Nanobody notebook: single mutations against a VRR-NUC domain protein

Target: VRR-NUC domain-containing protein, from Hyphomicrobiales; the sequence may be one domain of it.

Target sequence: MERTKETDIQRAICDYLALKGYFFWRQNTGGMFREGRYFSLPKYSMRGIPDIILIKGGRFIGIEVKNKTGKLSPHQADFARECVKNGGDYIVAKSIDDVQAAGL

Starting nanobody (VHH), the first working design: QVQLQESGGGLVQPGGSLRLSCSASGSTVSLLAMGWYRQALGKQRELVANIQFQDLTIYIDSVKGRFTISRDNAKNMVYLQMNSLKPEDTAVYFCNARALGPGGGNPISEYWGQGTQVTVSS

Modelled complex:
Amino acid sequence: MERTKETDIQRAICDYLALKGYFFWRQNTGGMFREGRYFSLPKYSMRGIPDIILIKGGRFIGIEVKNKTGKLSPHQADFARECVKNGGDYIVAKSIDDVQAAGL
Amino acid sequence: QVQLQESGGGLVQPGGSLRLSCSASGSTVSLLAMGWYRQALGKQRELVANIQFQDLTIYIDSVKGRFTISRDNAKNMVYLQMNSLKPEDTAVYFCNARALGPGGGNPISEYWGQGTQVTVSS
Repeated sequence: MERTKETDIQRAICDYLALKGYFFWRQNTGGMFREGRYFSLPKYSMRGIPDIILIKGGRFIGIEVKNKTGKLSPHQADFARECVKNGGDYIVAKSIDDVQAAGL
Repeated sequence: QVQLQESGGGLVQPGGSLRLSCSASGSTVSLLAMGWYRQALGKQRELVANIQFQDLTIYIDSVKGRFTISRDNAKNMVYLQMNSLKPEDTAVYFCNARALGPGGGNPISEYWGQGTQVTVSS
């Protein structure tokens, strides 16, 4: 099997979460570059927001999707710290197995 | 139902070390997060360190570099190694755990230990 791209892993995780009846959505978190110019995020936008956001029992649960070799960026690490500090949870998922191991 | 038991607290001189342990017993469900909070006399309980089931660790700034959280998921244990202790670290330390409950129909559960006293005094 060829190495799996993060977008394929993300889709598989989302399909699993949907099958299990969770409330979640995919989050667009980046600035963009187009027409030779970089467009930064708007004021009060948050960097490092997880690829998948899940709400359960009133709690924010962030799911950051990574391929086998992926690591958190500094912005993602900062988000994870603030998320947990403020009562949320943060999961790094490289497969459905990681999501299940977290108890989802 | 999960029950948390802390151990390892005590009296220590400034610059000393202590290792706190917390065991989780009861239900077989996976614990997403385990962590340590502390409450000094007359103050609100505050986060000290948290570890997610995949060993992602988070520390408040005042303990970063001095405290190390670790967990053994197979035994449902979490540990807090506290080095270079300061008088301002004096507090009751509480173990915390969170279980997500599989599927959309099962509630999240949060568990607290009874606390263990850490006193740093010359």

Every structure and every binding outcome below is computed, a forecast of interface quality that no experiment has tested.

1. The first mutant carries R98→W, in CDR3 of the binder. As for R98→W, the binder is predicted to end up binding far worse. In the working design, binder R98 forms a salt bridge with target D89 and lies along D89 and target R59, whose like charge is close by. With W98 the model finds no pose it can trust, so there are no new contacts to read. A likely reason is charge: tryptophan is large and aromatic but cannot pair with the acid of D89. The mutation is dropped and R98 stays.

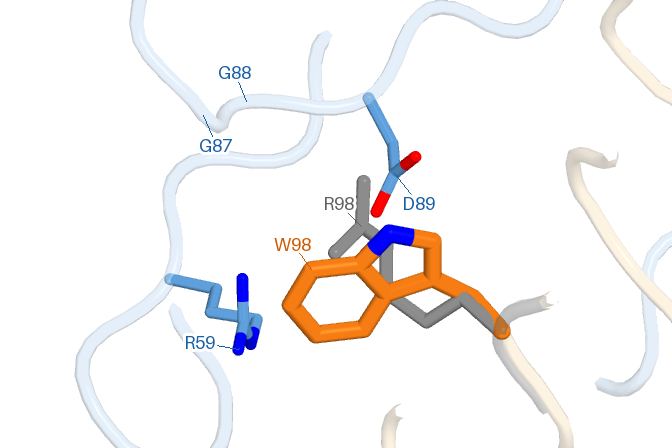
R98→W, with the old side chain in gray, the new one in orange and target residues R59, G87, G88 and D89 in blue, the mutant laid onto the earlier design's pose. These views use one predicted model apiece and draw its polar contacts as dashes; a bond that most other predictions lack is treated as absent in the text.

2. Next comes I108→N, also in CDR3. I108→N binding outlook: likely positive, by the model's estimate. Binder I108 rests against target K56 and R59. N108 still lies against R59, and its side chain now hydrogen-bonds both to the K56 side chain and to the K56 backbone. Elsewhere, binder R98 gains a hydrogen bond to the backbone of target G87, while binder E110 loses its salt bridge with R59. The gain probably reflects a polar side chain suiting a polar, charged patch better than a greasy one. N108 is carried forward in the new working design.

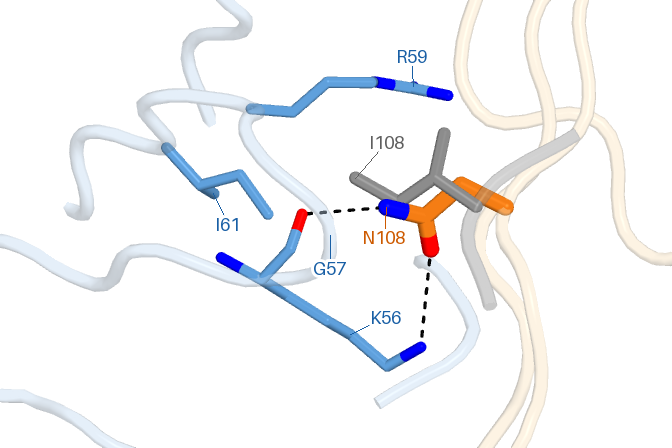
I108→N, with target residues K56, G57, R59 and I61.

3. This mutant has L100→D, in CDR3. It seems that L100→D, when placed in the working design, is strongly unfavorable to predicted binding. Binder L100 nestles against target I61, G103 and L104, a largely nonpolar spot. With D100 no dependable pose comes out, so what replaces those contacts is unknown. The simplest inference is that a charged acid is a poor substitute for leucine beside I61 and L104. L100 is kept.

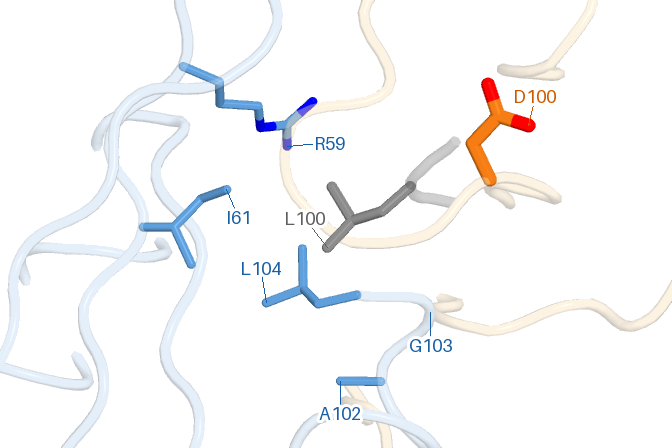
L100→D, with target residues R59, I61, A102, G103 and L104.

4. The mutation N108→W returns to the CDR3 position changed in the second mutant. Swapped into the working design, N108→W is predicted to impair binding to the target. The two side-chain hydrogen bonds from binder N108 to target K56 disappear. W108 instead bonds to the backbone of target G57 and lies against G57 and R59, and binder P107 picks up contacts with K56 and G57. Meanwhile the backbones of binder G103 and N106 lose their hydrogen bonds to K56, and G103 also loses its bond to target Y22. Tryptophan's bulk may be what disturbs the neighboring loop. N108 remains.

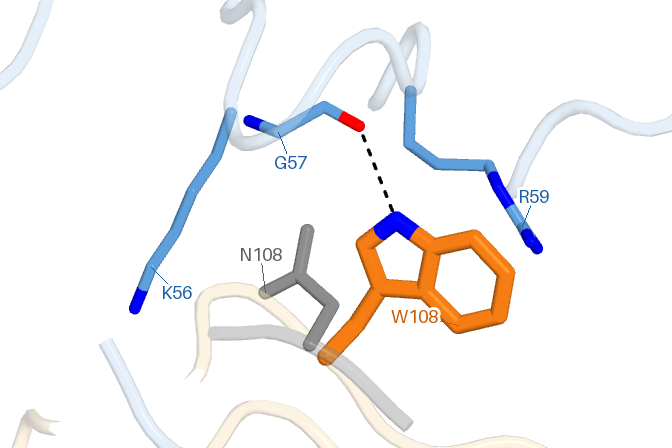
N108→W, with target residues K56, G57 and R59.

5. One residue along in CDR3 is S109→D. Introduce S109→D and what you get is a predicted decline in binding. In the working design the backbone of binder S109 hydrogen-bonds to target R59. D109 has only marginal contact with R59, and no salt bridge appears despite the opposite charges. The backbone bonds from binder G103 to target Y22 and K56, and from binder N106 to K56, go as well. The lost hydrogen bonds fit the decline, though why aspartate costs them is not clear from the contacts. S109 stays in place.

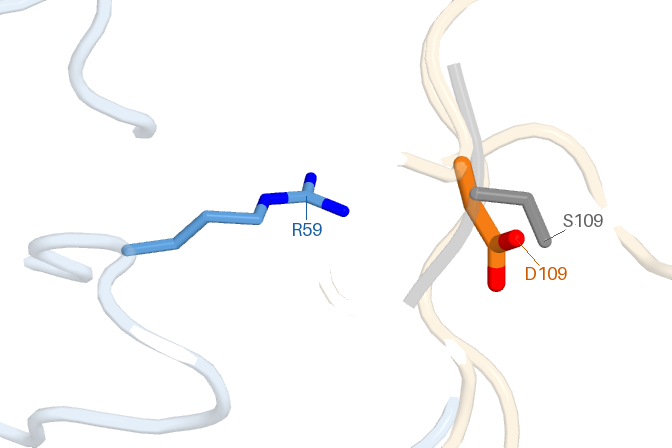
S109→D, with target residue R59.

6. G104→D changes a glycine in the middle of CDR3. According to the prediction, G104→D makes the binder no better or worse at holding the target. Binder G104 only grazes target Y22 and K56, whereas D104 makes a backbone hydrogen bond to K56. Against that, binder L47 no longer touches target V84, binder L100 no longer touches target L104, and the G103 backbone bond to Y22 is gone. One plausible reading is that the new bond and these small losses offset each other. The mutation is not adopted, and G104 remains.

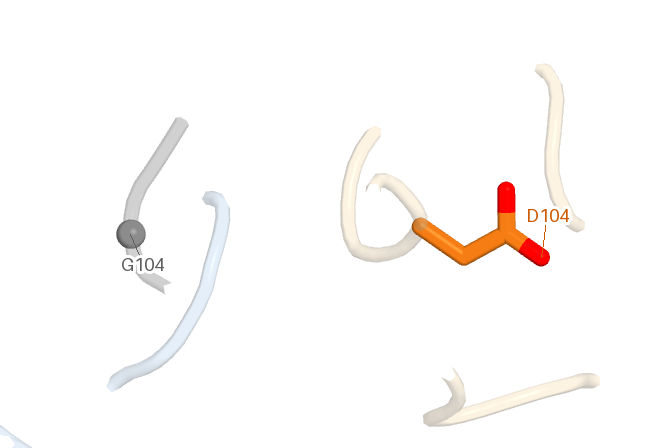
G104→D, with the old binder laid onto the new pose and no target residue close enough to be drawn.

7. Here R98→E reverses the charge at the position of the first mutant. As for R98→E, the binder is expected to end up binding much worse. Binder R98 now has its salt bridge to target D89, its side-chain hydrogen bond to the backbone of G87, and its contact with R59. For E98 the model offers no pose worth trusting. Glutamate cannot form the salt bridge with D89 and would be repelled by it; any attraction to nearby R59 is evidently not enough in this prediction. R98 is retained.

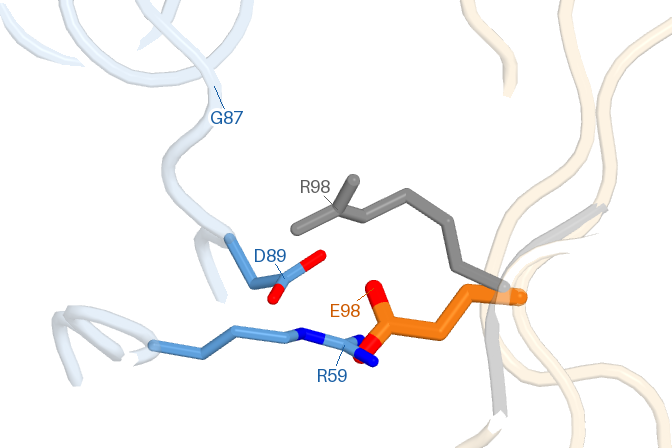
R98→E, with target residues R59, G87 and D89, the mutant laid onto the earlier design's pose.

8. The next mutant moves to CDR2 with F53→L. F53→L binding outlook: likely negative, as modelled. Binder F53 spreads across target I91, A101 and A102, but L53 keeps only A102. The backbone hydrogen bond from binder G103 to target Y22 also drops out. Leucine is greasy too, so the difference is probably one of size and shape: the smaller side chain covers less of this nonpolar surface. F53 stays in the working design.

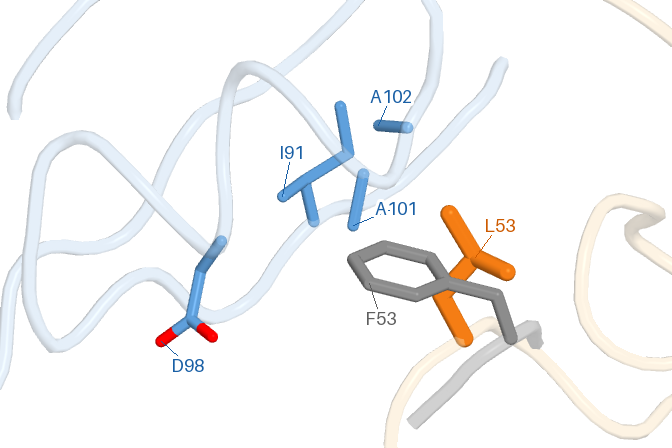
F53→L, with target residues I91, D98, A101 and A102.

9. S109→A trims the CDR3 serine to a bare methyl group. It seems that S109→A, when placed in the working design, is inconsequential for predicted binding. The contact that matters here, a hydrogen bond from the binder's backbone at 109 to target R59, is the same before and after. Since the backbone makes that bond, the serine hydroxyl is probably dispensable. The mutation is not taken up, and S109 remains.

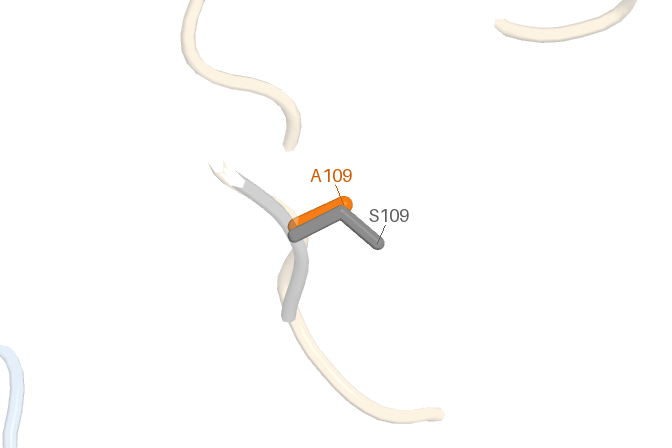
S109→A, with no target residue close enough to be drawn.

10. Q54→L puts a nonpolar side chain in CDR2. Swapped into the working design, Q54→L is predicted to boost binding to the target. Binder Q54 hydrogen-bonds to target D98; L54 gives up that bond and simply rests against D98. Nearby, binder Q52 gains a hydrogen bond to target D89. That new bond may help, but the listed contacts do not fully explain why losing a polar interaction at 54 should pay. L54 joins N108 in the new working design.

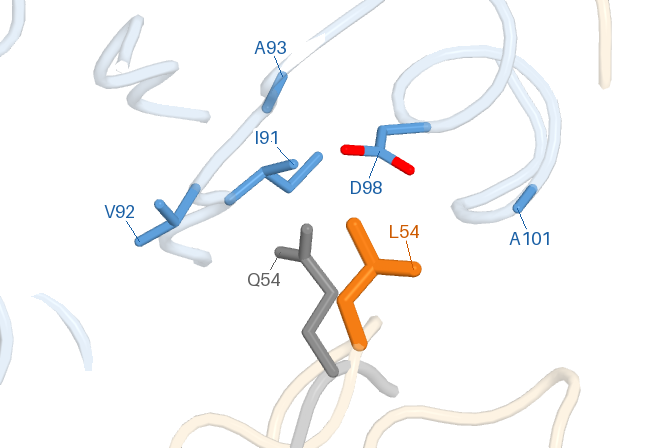
Q54→L, with target residues I91, V92, A93, D98 and A101.

11. Q52→G removes a whole side chain from CDR2. Introduce Q52→G and what you get is a steep predicted decline in binding. Binder Q52 touches target V84 and uses its side chain to hydrogen-bond to D89 and to the backbone of Y90. With G52 no convincing pose is predicted. Glycine has no side chain with which to make any of these contacts, which is probably reason enough. Q52 is kept.

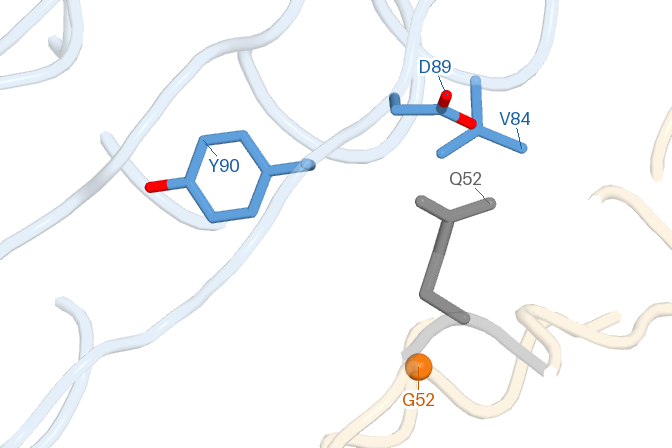
Q52→G, with target residues V84, D89 and Y90.

12. P102→A sits in the glycine-rich stretch of CDR3. According to the prediction, P102→A makes the binder far worse at holding the target. Binder P102 itself has only slight contact with target Y22 and G103, and A102 has only slight contact with K56. The visible losses lie elsewhere: binder Q52 loses its hydrogen bond to D89, and binder N108 loses its bond to the K56 side chain and its contact with it. The direct contacts at 102 do not account for so large a drop. P102 stays.

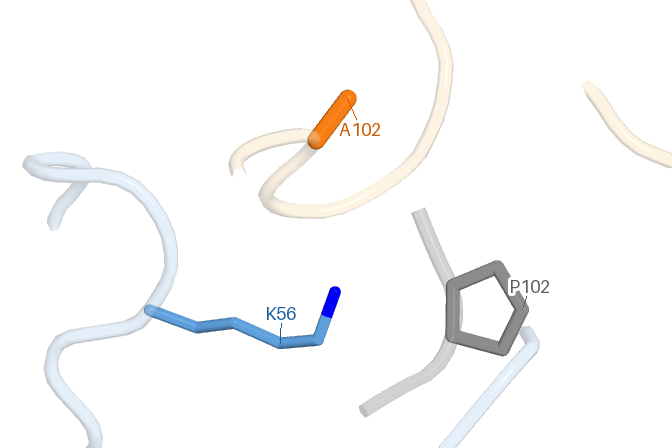
P102→A, with target residue K56, the old binder laid onto the new pose.

13. Q52→D returns to CDR2, this time with an acid. As for Q52→D, the binder is predicted to end up binding far worse. The contacts at stake are those of the glycine mutant: binder Q52 against target V84, with side-chain hydrogen bonds to D89 and the Y90 backbone. No reliable pose emerges for D52. Placing a negative charge near D89 likely brings repulsion where neutral glutamine makes a bond. Q52 remains.

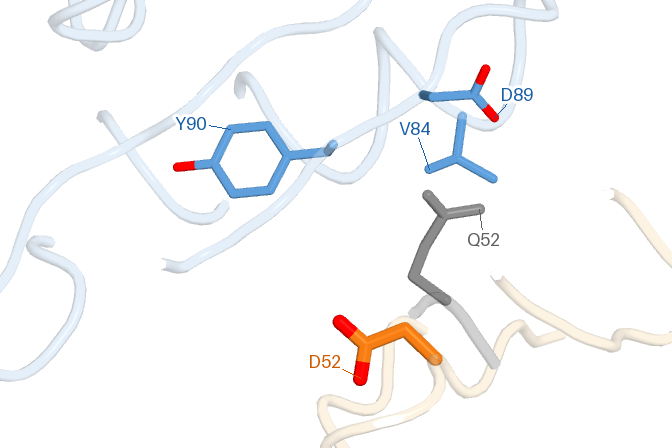
Q52→D, with target residues V84, D89 and Y90.

14. L56→H replaces another CDR2 leucine. L56→H binding outlook: likely negative, and by a wide margin in the model. Binder L56 lies against target L72 and Y90. With H56 the prediction does not settle on a credible pose, so the fate of those contacts cannot be read. Histidine is more polar than leucine, which probably makes it a weaker partner for L72 and the ring of Y90. L56 is retained.

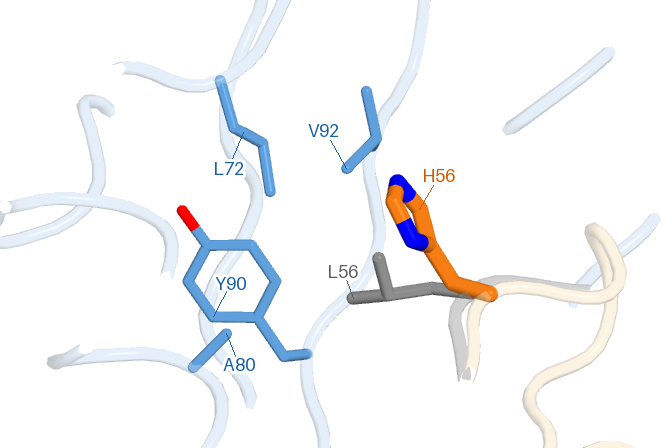
L56→H, with target residues L72, A80, Y90 and V92, the mutant laid onto the earlier design's pose.

15. L100→K tries a basic residue where the third mutant had an acid. It seems that L100→K, when placed in the working design, is strongly unfavorable to predicted binding. Binder L100 sits against target I61 and L104; K100 leaves both and touches G103 instead. Also lost are the Q52 bond to D89, the L56 contact with L72, and the G101 backbone bond to K56. As with aspartate, a charged side chain appears ill suited to this nonpolar spot. L100 stays.

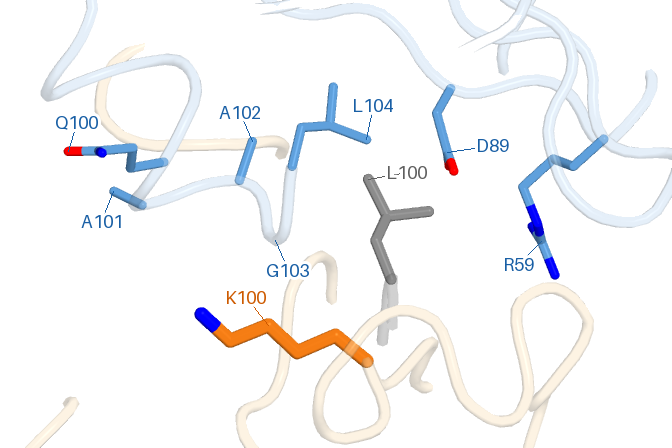
L100→K, with target residues R59, D89, Q100, A101, A102, G103 and L104.

16. R98→Y tests a third replacement for the CDR3 arginine. Swapped into the working design, R98→Y is predicted to impair binding to the target severely. At stake again are the binder's salt bridge to target D89, its side-chain bond to the G87 backbone and its contact with R59. No trustworthy pose is found for Y98. Tyrosine is polar at its tip but carries no positive charge for D89, the shortcoming it shares with tryptophan and glutamate. R98 is kept.

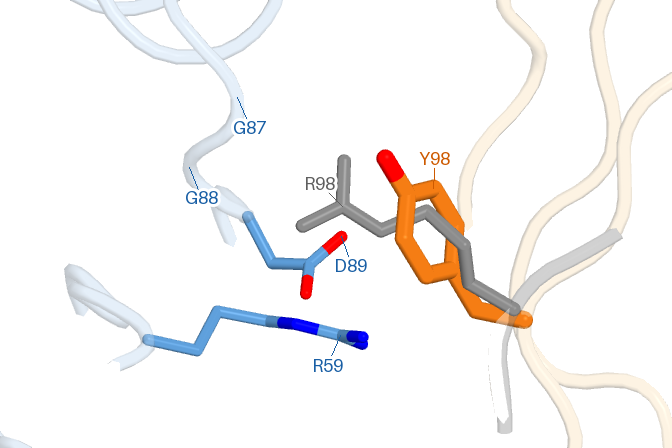
R98→Y, with target residues R59, G87, G88 and D89, the mutant laid onto the earlier design's pose.

17. L54→H revisits the CDR2 position changed in the tenth mutant. Introduce L54→H and what you get is a predicted decline in binding. H54 stays against target D98 and even adds a side-chain hydrogen bond to its backbone. Yet two bonds to target K56 vanish, one from the backbone of binder G103 and one from the side chain of N108. The local gain evidently does not make up for the losses, though the contacts do not show how position 54 influences them. L54 remains.

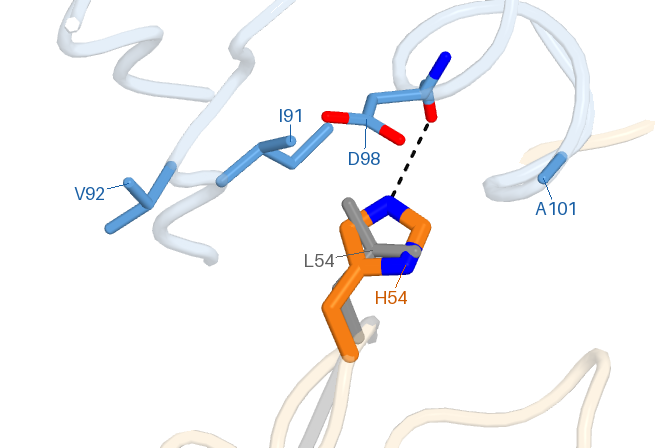
L54→H, with target residues I91, V92, D98 and A101.

18. N108→Y puts a second aromatic residue to the test at this CDR3 position. According to the prediction, N108→Y makes the binder worse at holding the target. Both side-chain hydrogen bonds from binder N108 to target K56 are lost, and Y108 leans on R59 instead. The backbone of binder A99 gains a bond to R59, but the N106 backbone bond to K56 and the L56 contact with L72 disappear. Like tryptophan, tyrosine is probably too bulky to replace asparagine's compact bonding to K56. N108 stays.

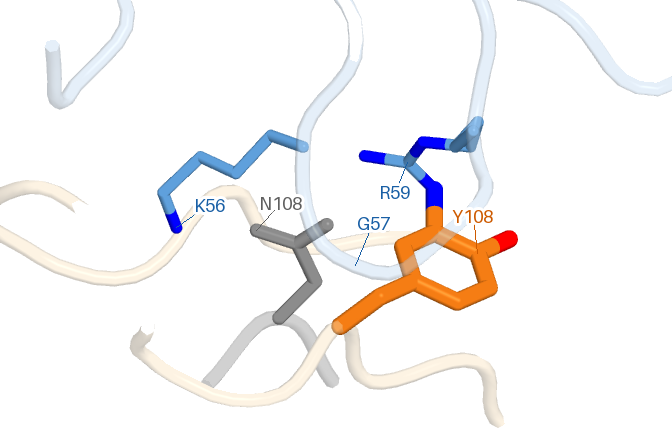
N108→Y, with target residues K56, G57 and R59.

19. G104→P places a proline at the CDR3 glycine. As for G104→P, the binder is predicted to end up binding better. Binder G104 has only fleeting contact with target K20 and Y22, while P104 rests against K20, G21 and Y22. The one listed loss is the contact of N108 with K56. The added nonpolar surface is a reasonable explanation for the gain. P104 is carried forward.

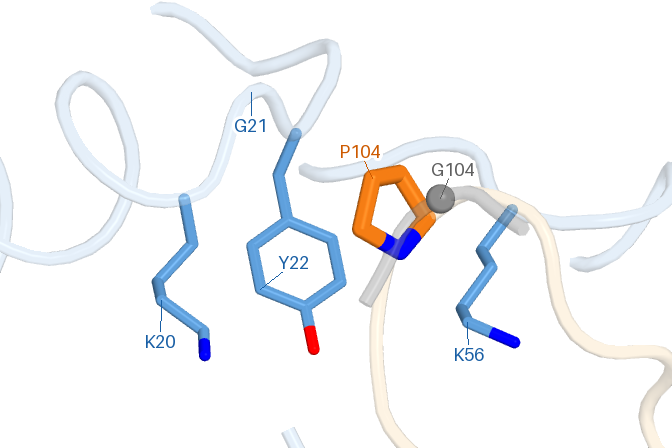
G104→P, with target residues K20, G21, Y22 and K56.

The best design overall is this last one, which combines I108→N, Q54→L and G104→P. It is predicted to bind far better than the starting nanobody, with moderate confidence in its modelled interface.

Final sequence: QVQLQESGGGLVQPGGSLRLSCSASGSTVSLLAMGWYRQALGKQRELVANIQFLDLTIYIDSVKGRFTISRDNAKNMVYLQMNSLKPEDTAVYFCNARALGPGPGNPNSEYWGQGTQVTVSS

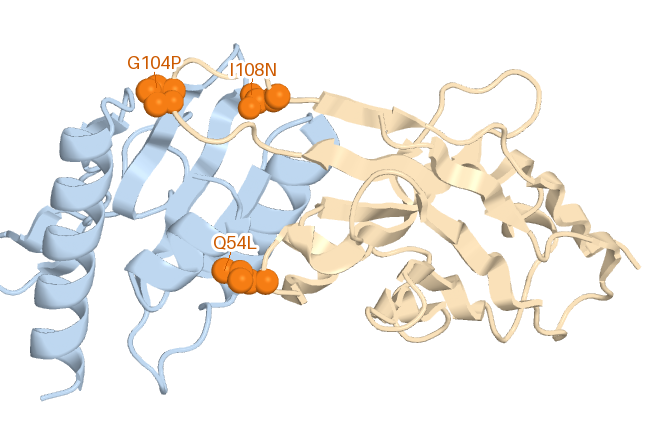
The whole final complex, with the target in pale blue, the binder in pale orange and the side chains that differ from the start as orange spheres.

What this target wants, as far as the predictions go, is a binder that matches charge with charge and grease with grease. Position 98 favors arginine, which pairs with target D89; tryptophan, glutamate and tyrosine all fare far worse there. Position 100 favors leucine against I61 and L104, and either charge is heavily penalized. In CDR2, L56 suits L72 and Y90 better than histidine does, and F53 covers its nonpolar patch better than leucine. Q52 calls for a neutral side chain that can hydrogen-bond, since both glycine and aspartate do badly.

At 108, compact, polar asparagine is favored over isoleucine, tryptophan and tyrosine, apparently because it bonds to K56. At 54, leucine outranks both glutamine and histidine, though the contacts explain this only in part. At 104, proline adds contact with K20, G21 and Y22, whereas aspartate changes nothing overall. Position 109 tolerates alanine, since its backbone does the bonding, but not aspartate. P102 is best left alone, for reasons the contacts leave open.

The backbone bonds from G101, G103 and N106 to K56 also deserve protection: several weaker mutants lose one or more of them, although always alongside other changes. The predictions therefore favor avoiding acids at 52, 98, 100 and 109, and bulky aromatics at 108.